Scientist: A tryptophan on a helix marks this site on a polymerase beta nucleotidyltransferase domain-containing protein from Candidatus Taylorbacteria.

The target sequence is: MMNFGLSEENTQTILETIRPYKEIEQAVIFGSRAMGNFKPTSDIDIALKGNISQTVINKIWGFLNDEAPRFPYKVDVLDYNAISNAELRKYIDTYGKVFFDRAKH

The starting antibody Fv, our first template, is: VH: EVKLVESGGGLVQPGGSRKLSCAASGFTFSDYGMAWVRQAPGKGPEWVAFITRKGVKKYYADTVTGRFTISRENAKNTLYLEMSSLRSEDTAMYYCARSIQKLRSEGIFAYWGQGTSVTVSS VL: DVVMTQTPLSLPVSLGDQASISCRSSQSLLSFIGINYLHWYLQKPGQSPKLLIYKASNRFSGVPDRFSGSGSGTDFTLKISRVEAEDLGVYFCSQSRSWGVTFGGGTKLEIK

Predicted complex (target, then binder):
């Protein structure tokens, strides 16, 4: 189940922010929230998969961090295909949890 | 050219109130988060308050919470700081600052105004 | 609150010298995705602060390449390869990793 220390309302806020951008095929949560060793104040780390522009990354980041009502979390959003650090990419591949997949309805 | 011009400072008695303004030009004001940062004489800067580009979220330093209110009028390209219950410790130059990039704020202040001085003395 | 400690407090130099300024934070500024939320500002005499370096090592637009930032986690360094008269002033580090931005107390770069 997709909990990651988030309420259903806050989970839906993330999903509804991502869903309108059809170029996003998957979203993967990683970091402490995917590992289960998070604190209530931990960041939400999200990797987006698809052919995604930096403008779209910035819009999602800006909405979640700056604009979303009743959404108190700090979020890091990155483009998976733009990751230059091979160890980070392997970490996401190994321990990341898919929480949005456009192909699955 | 990004331009930020603060006004509204001056001499105030302890317990008094003051409203600062910052007029912004040279960029799309509503695309950027904005901050107030103050600097007491001979000291490092102290972040005071931050407001998101649409004004939905506002953040305050502990030293001013409950006494200061940040706001913005995007139609007028103006940022405000309402200060109340002023103390001698609030004596400083107050700077308006713009975040580094549009659409997201990261607490990085790329452009600063010239500042407006607030002096709180009995 | 994240405490930012700068050393030295004053750094006298001759023009053309290399200068090195240290900033230490009370908590790690390194995010899980490898970003250090440490920034450097210069305040020239009679002026407001200006951004020099953001996210530890990225020069802001218009900043000469003689300025470089390095470090990670809790320990950061700003280097000026050859000091020019326009570089004189007070340097501040700041962090934006945690809630609420905090600044160091400053390092004054001045002529011997």
């Amino acid at each position: 189940m997709m909990n990651f220390g988030l309420s259903e309302e806050n989970t839906q806020t993330i999903l509804e922010t991502i869903r309108p951008y059809k170029e996003i095929e998957q979203a993967v949560i990683f970091g402490s929230r995917a590992m289960g060793n998070f604190k209530p104040t931990s960041d939400i780390d999200i990797a987006l998969k698809g052919n995604i522009s930096q403008t779209v990354i910035n819009k999602i980041w800006g909405f979640l961090n700056d604009e979303a009502p009743r959404f108190p979390y700090k979020v890091d959003v990155l483009d998976y295909n733009a990751i230059s650090n091979a160890e980070l990419r392997k970490y996401i591949d190994t321990y990341g949890k898919v929480f949005f997949d456009r192909a699955k309805h | 050219e990004v331009k930020l011009v603060e006004s509204g400072g001056g001499l105030v008695q302890p317990g008094g109130s003051r409203k600062l303004s910052c007029a912004a030009s040279g960029f799309t004001f509503s695309d950027y988060g904005m901050a107030w940062v103050r600097q007491a004489p001979g000291k490092g800067p102290e972040w005071v308050a931050f407001i998101t580009r649409k004004g939905v979220k506002k953040y305050y330093a502990d030293t001013v919470t409950g006494r200061f209110t940040i706001s913005r009028e995007n139609a007028k390209n103006t940022l405000y700081l309402e200060m109340s219950s002023l103390r001698s410790e609030d004596t400083a130059m107050y700077y308006c600052a713009r975040s580094i990039q549009k659409l997201r704020s990261e607490g990085i202040f790329a452009y600063w105004g010239q500042g407006t001085s607030v002096t709180v003395s009995s | 609150d994240v405490v930012m400690t700068q050393t030295p407090l004053s750094l006298p130099v001759s023009l053309g010298d290399q200068a090195s300024i240290s900033c230490r934070s009370s908590q790690s500024l390194l995010s899980f995705i490898g970003i250090n939320y440490l920034h450097w500002y210069l305040q020239k005499p009679g002026q407001s602060p200006k951004l020099l370096i953001y996210k530890a090592s990225n020069r802001f637009s218009g900043v000469p390449d003689r300025f470089s930032g390095s470090g990670s986690g809790t320990d950061f360094t700003l280097k000026i390869s050859r000091v020019e008269a326009e570089d004189l002033g007070v340097y501040f580090c700041s962090q934006s990793r945690s809630w609420g931005v905090t600044f160091g107390g400053g390092t004054k770069l001045e002529i011997k």

Colleague: All structures and outcomes here come from computation, not experiment. Numbering is sequential along each chain, and residues without VH or VL belong to the target.

Scientist: What does phenylalanine in place of VH Tyr32 do?

Colleague: This CDR-H1 tyrosine has no lasting target contact, and the mutation is predicted to be tolerated, with no gain, so the template stays. Phenylalanine makes none either, suggesting the hydroxyl is dispensable.

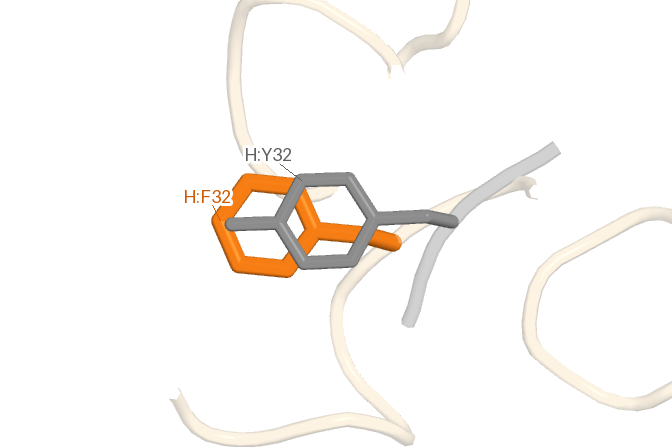
Phenylalanine in place of VH Tyr32, with the old side chain gray, the new orange, and no target residue (blue in close-ups) near enough to draw. In every panel, a dashed line is a polar contact in that particular model; some don't hold up in repeat predictions, and the text doesn't count them.

Scientist: And lysine in place of VH Ser105, in CDR-H3?

Colleague: The serine hydrogen-bonds to Asp66. Lysine is predicted to be severely damaging. No reliable binding arrangement emerges, so crowding by the longer side chain is only a guess.

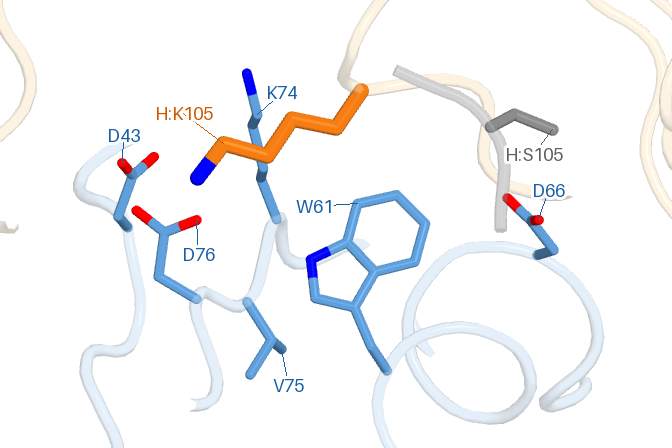
Lysine in place of VH Ser105, overlaid on the template's pose near Trp61, Asp66 and Lys74.

Scientist: What about serine in place of VL Ile33?

Colleague: That CDR-L1 isoleucine rests against Phe30, Asp76 and Leu78. Serine is predicted to be tolerated, but isn't kept. It retains only Leu78, while VL Phe32 gains contact with Asp45, perhaps compensating.

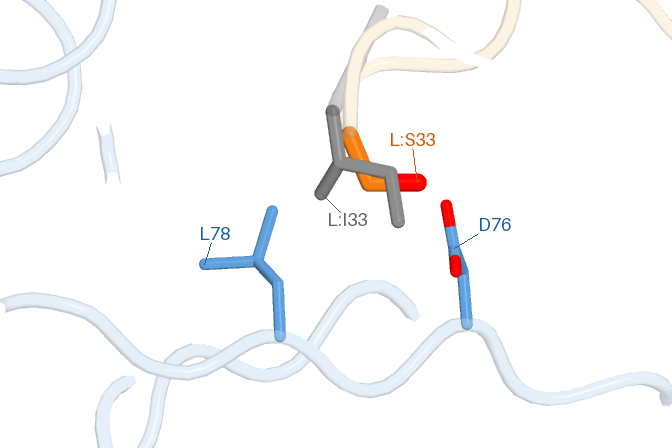
Serine in place of VL Ile33 near Asp76 and Leu78, with the template overlaid on the new pose.

Scientist: Leucine in place of VH Arg53?

Colleague: Here CDR-H2 forms a salt bridge with Glu67. The prediction is a tolerated, neutral mutation, leaving the template unchanged. Leucine lies against Glu67, and the VH Lys54 backbone gains a hydrogen bond to that glutamate, possibly offsetting the lost charge pair.

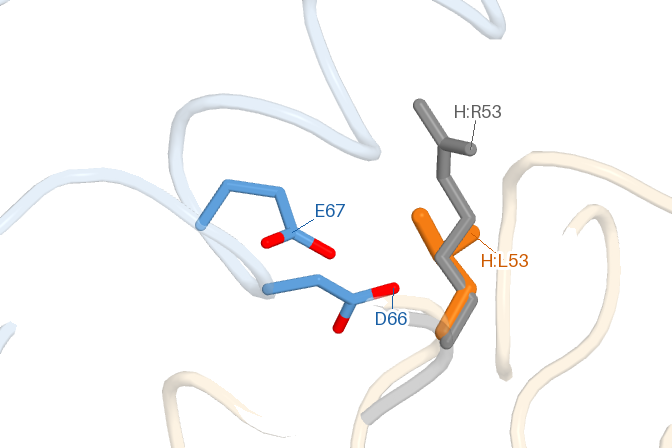
Leucine in place of VH Arg53, beside Asp66 and Glu67.

Scientist: How does phenylalanine in place of VL Ser31 fare?

Colleague: The CDR-L1 serine just grazes Asp76. This step is predicted to be damaging. The modelled placement is too uncertain to explain why, though the ring may lack room.

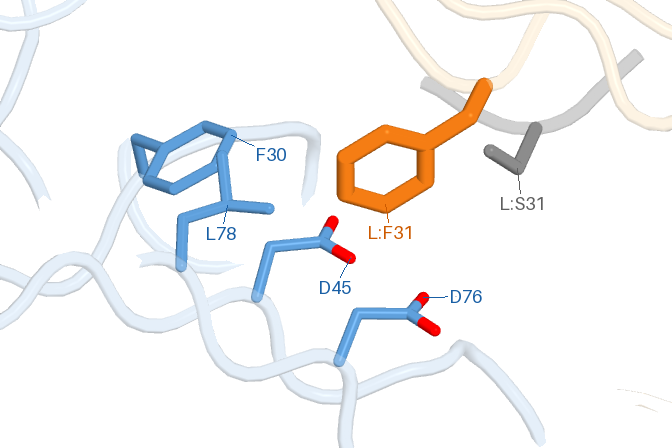
Phenylalanine in place of VL Ser31, near Phe30, Asp45, Asp76 and Leu78.

Scientist: Asparagine in place of VH Gln101?

Colleague: The glutamine, in CDR-H3, brushes Asn58. Shortening it is predicted to be advantageous, and this becomes the template. Asparagine has no persistent target contact, so contacts don't explain the gain.

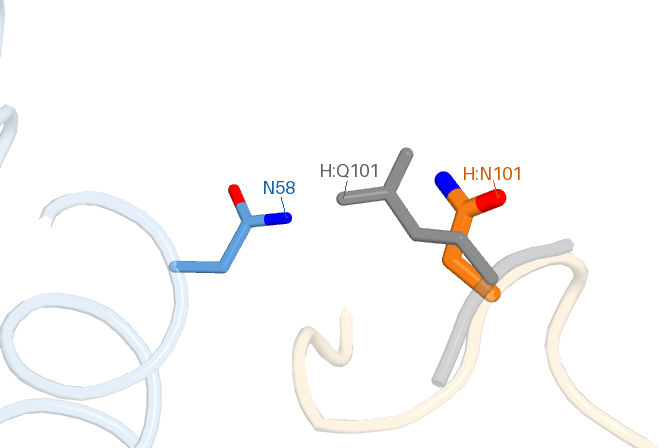
Asparagine in place of VH Gln101, near Asn58.

Scientist: Along that loop, what about tyrosine in place of VH Arg104?

Colleague: Arginine hydrogen-bonds to Asn58 and leans on it and Trp61. Tyrosine is predicted to be damaging. It touches both but lacks the hydrogen bond, while VH Glu106 loses Trp61 and VL Trp99 loses Lys74. Arginine probably suits this helix because its flat, charged tip can donate hydrogen bonds while lying against an aromatic ring.

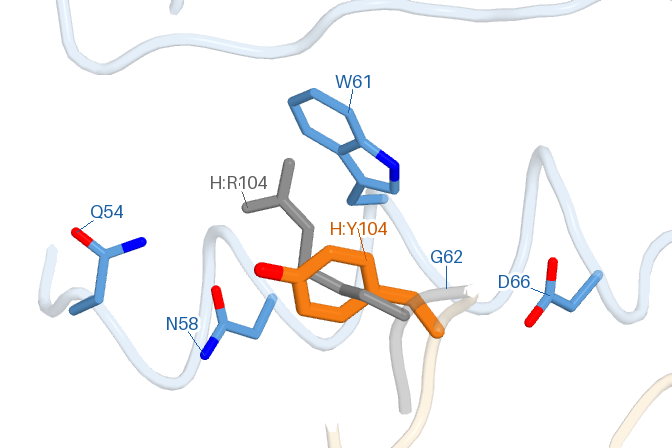
Tyrosine in place of VH Arg104, beside Asn58 and Trp61.

Scientist: Suppose that tyrosine comes with asparagine in place of VL Trp99.

Colleague: The CDR-L3 tryptophan sits against Lys74. Together they are predicted to be damaging. Tyrosine meets Asn58, Trp61 and Gly62, asparagine has no steady partner, and the VL Ser96 backbone loses its hydrogen bond to Lys74. Tyrosine alone might account for the decline.

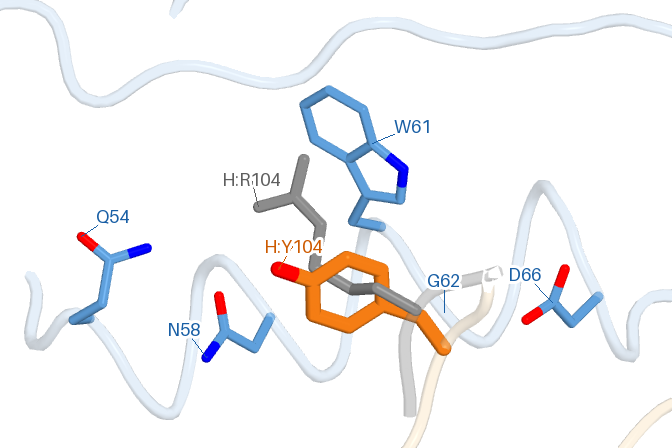
Tyrosine in place of VH Arg104 in this pairing, near Asn58, Trp61 and Gly62.

Scientist: What of serine in place of VL Phe32, plus threonine in place of VL Ser98?

Colleague: The CDR-L1 ring nestles among Phe30, Gly31, Leu88 and Tyr91, while the CDR-L3 serine skims Lys74. The predicted effect is damaging. VL Ser32 hydrogen-bonds to Asp45, and threonine still skims Lys74. Lost hydrophobic packing is the likelier cause, though neither mutation is isolated.

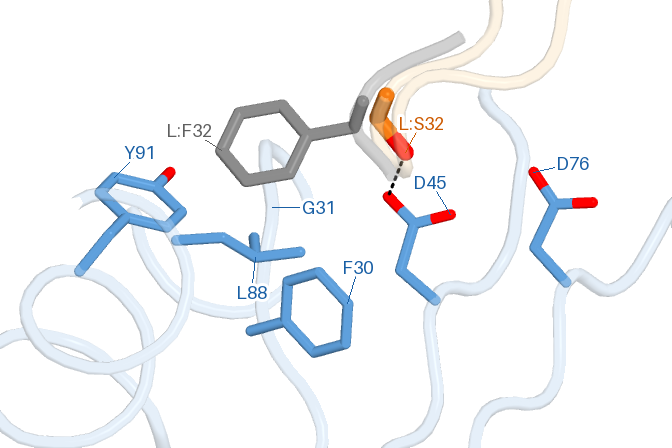
Serine in place of VL Phe32, among Phe30, Gly31, Asp45, Leu88 and Tyr91.

Scientist: And proline in place of VH Lys102, with tyrosine in place of VH Arg104?

Colleague: The CDR-H3 lysine has no regular target partner, whereas arginine holds Asn58 and Trp61. This combination is predicted to be damaging. Proline adds no contact, and tyrosine touches Asn58, Trp61 and Gly62 without the hydrogen bond. Any loop stiffening apparently fails to compensate.

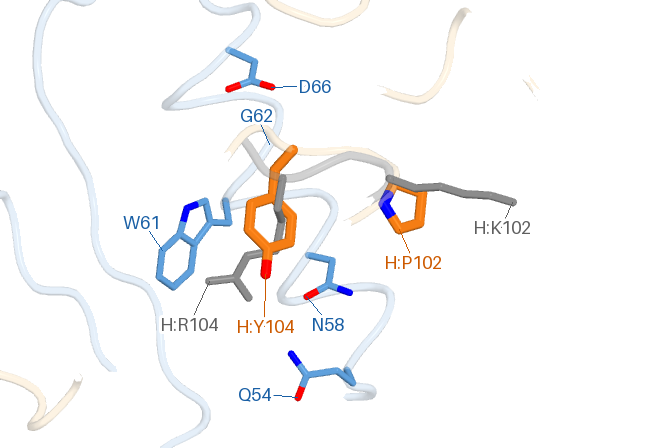
Proline in place of VH Lys102 and tyrosine in place of VH Arg104, near Asn58 and Trp61.

Scientist: What if histidine in place of VH Glu106 accompanies that tyrosine instead?

Colleague: This CDR-H3 glutamate, like the arginine, touches Trp61. The step comes out as damaging in the predictions. Tyrosine shifts to Trp61, Asn65 and Asp66, histidine finds no stable contact, and VH Ser105 loses its hydrogen bonds to Asp66. VH Arg53 gains a salt bridge there, seemingly too little to cover the losses.

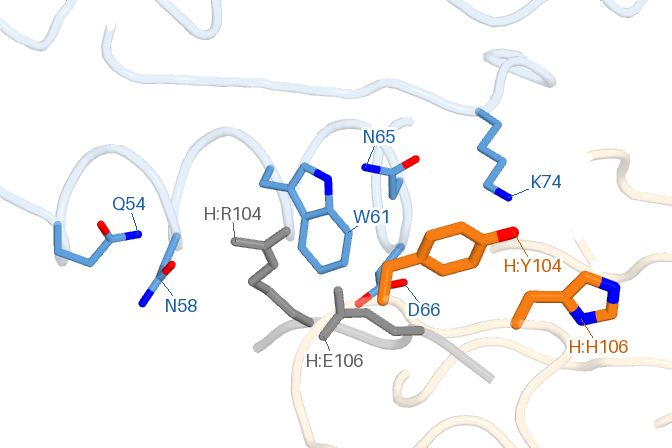
Tyrosine in place of VH Arg104 and histidine in place of VH Glu106, near Trp61, Asn65 and Asp66.

Scientist: And that histidine with leucine in place of VH Ile100?

Colleague: The CDR-H3 isoleucine has no consistent contact, while the glutamate meets Trp61. The pair is predicted to be advantageous, and both enter the template. Neither newcomer steadily touches the target, but VH Leu103 now packs against Asn58 and Trp61, and VH Arg53 bridges to Asp66. VH Ser105 loses its Asp66 bonds, and VH Arg104 its Asn58 packing, though not that hydrogen bond. The loop may settle differently, but neither mutation can take sole credit.

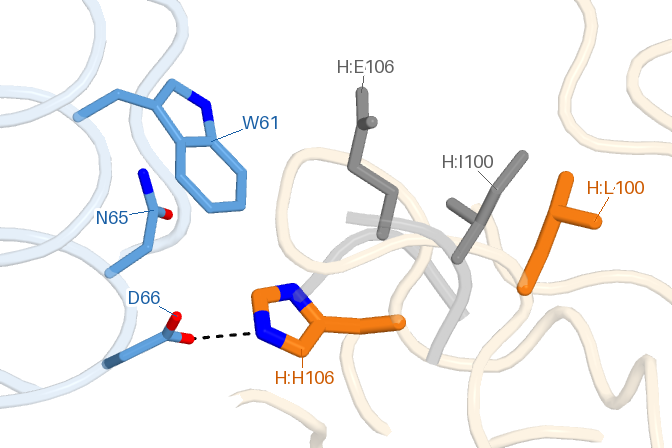
Histidine in place of VH Glu106 and leucine in place of VH Ile100, with Trp61, Asn65 and Asp66.

Scientist: On this template, how does tyrosine in place of VH Arg104 do?

Colleague: Arginine still bonds to Asn58 and rests on Trp61. Replacing it is predicted to be strongly damaging. Tyrosine contacts Trp61, Asn65 and Lys74 but leaves Asn58, again suggesting that this link matters.

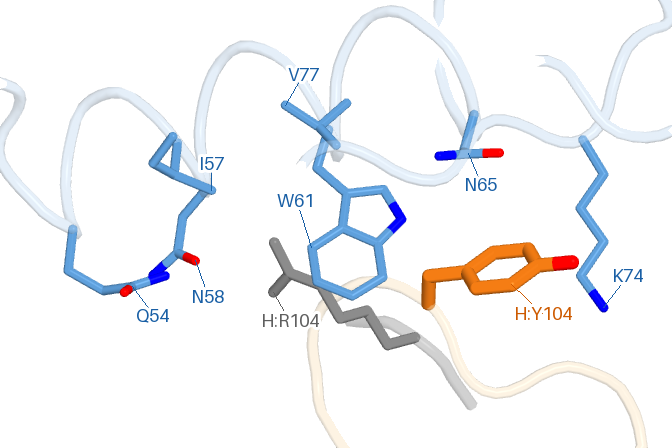
Tyrosine in place of VH Arg104, with Asn58, Trp61, Asn65 and Lys74.

Scientist: Glutamate in place of VH Ser99?

Colleague: This serine, at the base of CDR-H3, has no sustained target contact. Glutamate is predicted to be advantageous and joins the template. It has none either, so an effect on loop shape or charge is conjecture.

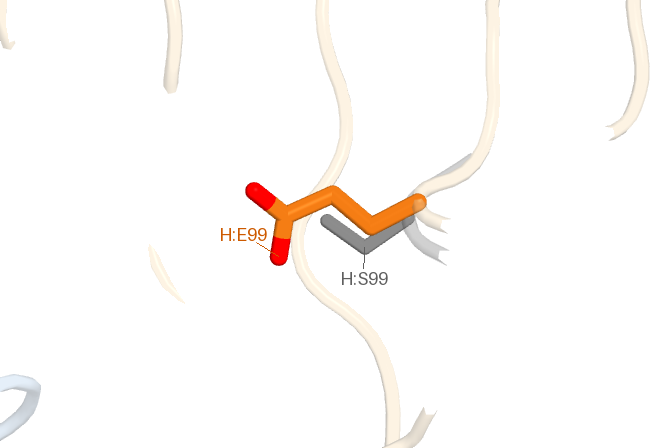
Glutamate in place of VH Ser99, with no target residue close enough to draw.

Scientist: What about asparagine in place of VL Trp99 by itself?

Colleague: Tryptophan now hydrogen-bonds to the Pro72 backbone and lies against Lys74. Its replacement is predicted to be tolerated, without benefit, and isn't adopted. Asparagine scarcely reaches Pro72, but VH His106 bonds to Asp66 and VL Tyr37 meets Lys74. These may compensate, even though VL Arg97 comes close to the like charge of Lys74.

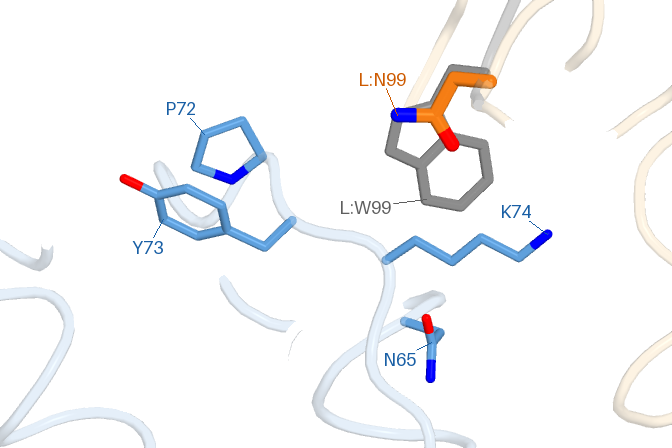
Asparagine in place of VL Trp99, near Pro72 and Lys74.

Scientist: And lysine in place of VL Arg97?

Colleague: This CDR-L3 arginine forms a salt bridge with Asp43, and its backbone hydrogen-bonds to Lys74. Lysine is predicted to be highly damaging. Only the backbone bond survives, suggesting that Asp43 needs arginine's reach and forked tip as well as its charge.

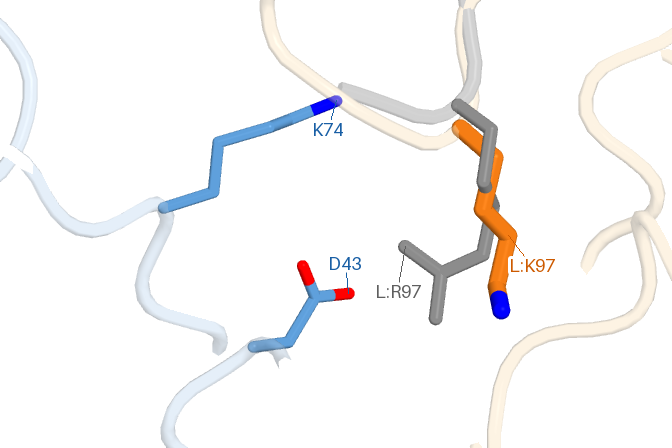
Lysine in place of VL Arg97, beside Asp43 and Lys74.

Scientist: Which design comes out best?

Colleague: The one carrying VH Glu99, VH Leu100, VH Asn101 and VH His106. Its predicted binding is far better than the start's, with a confidently modelled interface.

Its sequence is: VH: EVKLVESGGGLVQPGGSRKLSCAASGFTFSDYGMAWVRQAPGKGPEWVAFITRKGVKKYYADTVTGRFTISRENAKNTLYLEMSSLRSEDTAMYYCARELNKLRSHGIFAYWGQGTSVTVSS VL: DVVMTQTPLSLPVSLGDQASISCRSSQSLLSFIGINYLHWYLQKPGQSPKLLIYKASNRFSGVPDRFSGSGSGTDFTLKISRVEAEDLGVYFCSQSRSWGVTFGGGTKLEIK

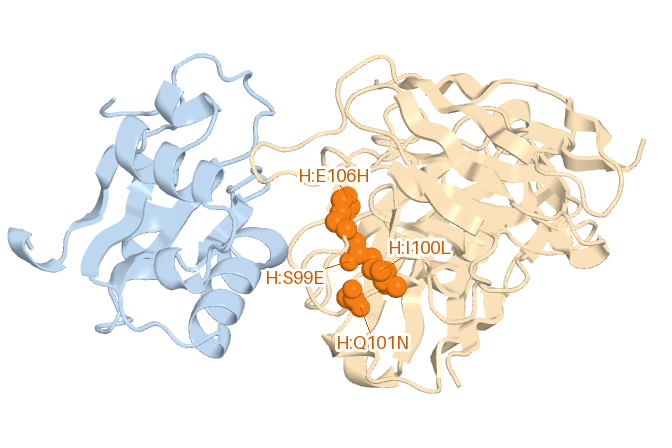
The whole final complex, with the target pale blue, the binder pale orange and side chains that differ from the start as orange spheres.

Scientist: So what does this target want from a binder?

Colleague: The predictions favor VH Arg104 against Asn58 and Trp61, with hydrophobic VH Leu103 alongside, and VL Arg97 at Asp43. They probably also favor an aromatic ring like VL Phe32 in the patch around Phe30 and Tyr91. CDR-H2 covers Asp66 and Glu67 with largely basic side chains, and VH Lys57 hydrogen-bonds to the nearby target backbone. VH Arg53, VL Ile33 and VL Trp99 each allow some latitude.

The predictions argue against tyrosine in place of VH Arg104, lysine in place of VL Arg97, and bulky replacements for VH Ser105 or VL Ser31. The predicted gains come from CDR-H3 residues that end up without steady target contacts, so keep the anchoring side chains and vary their neighbours.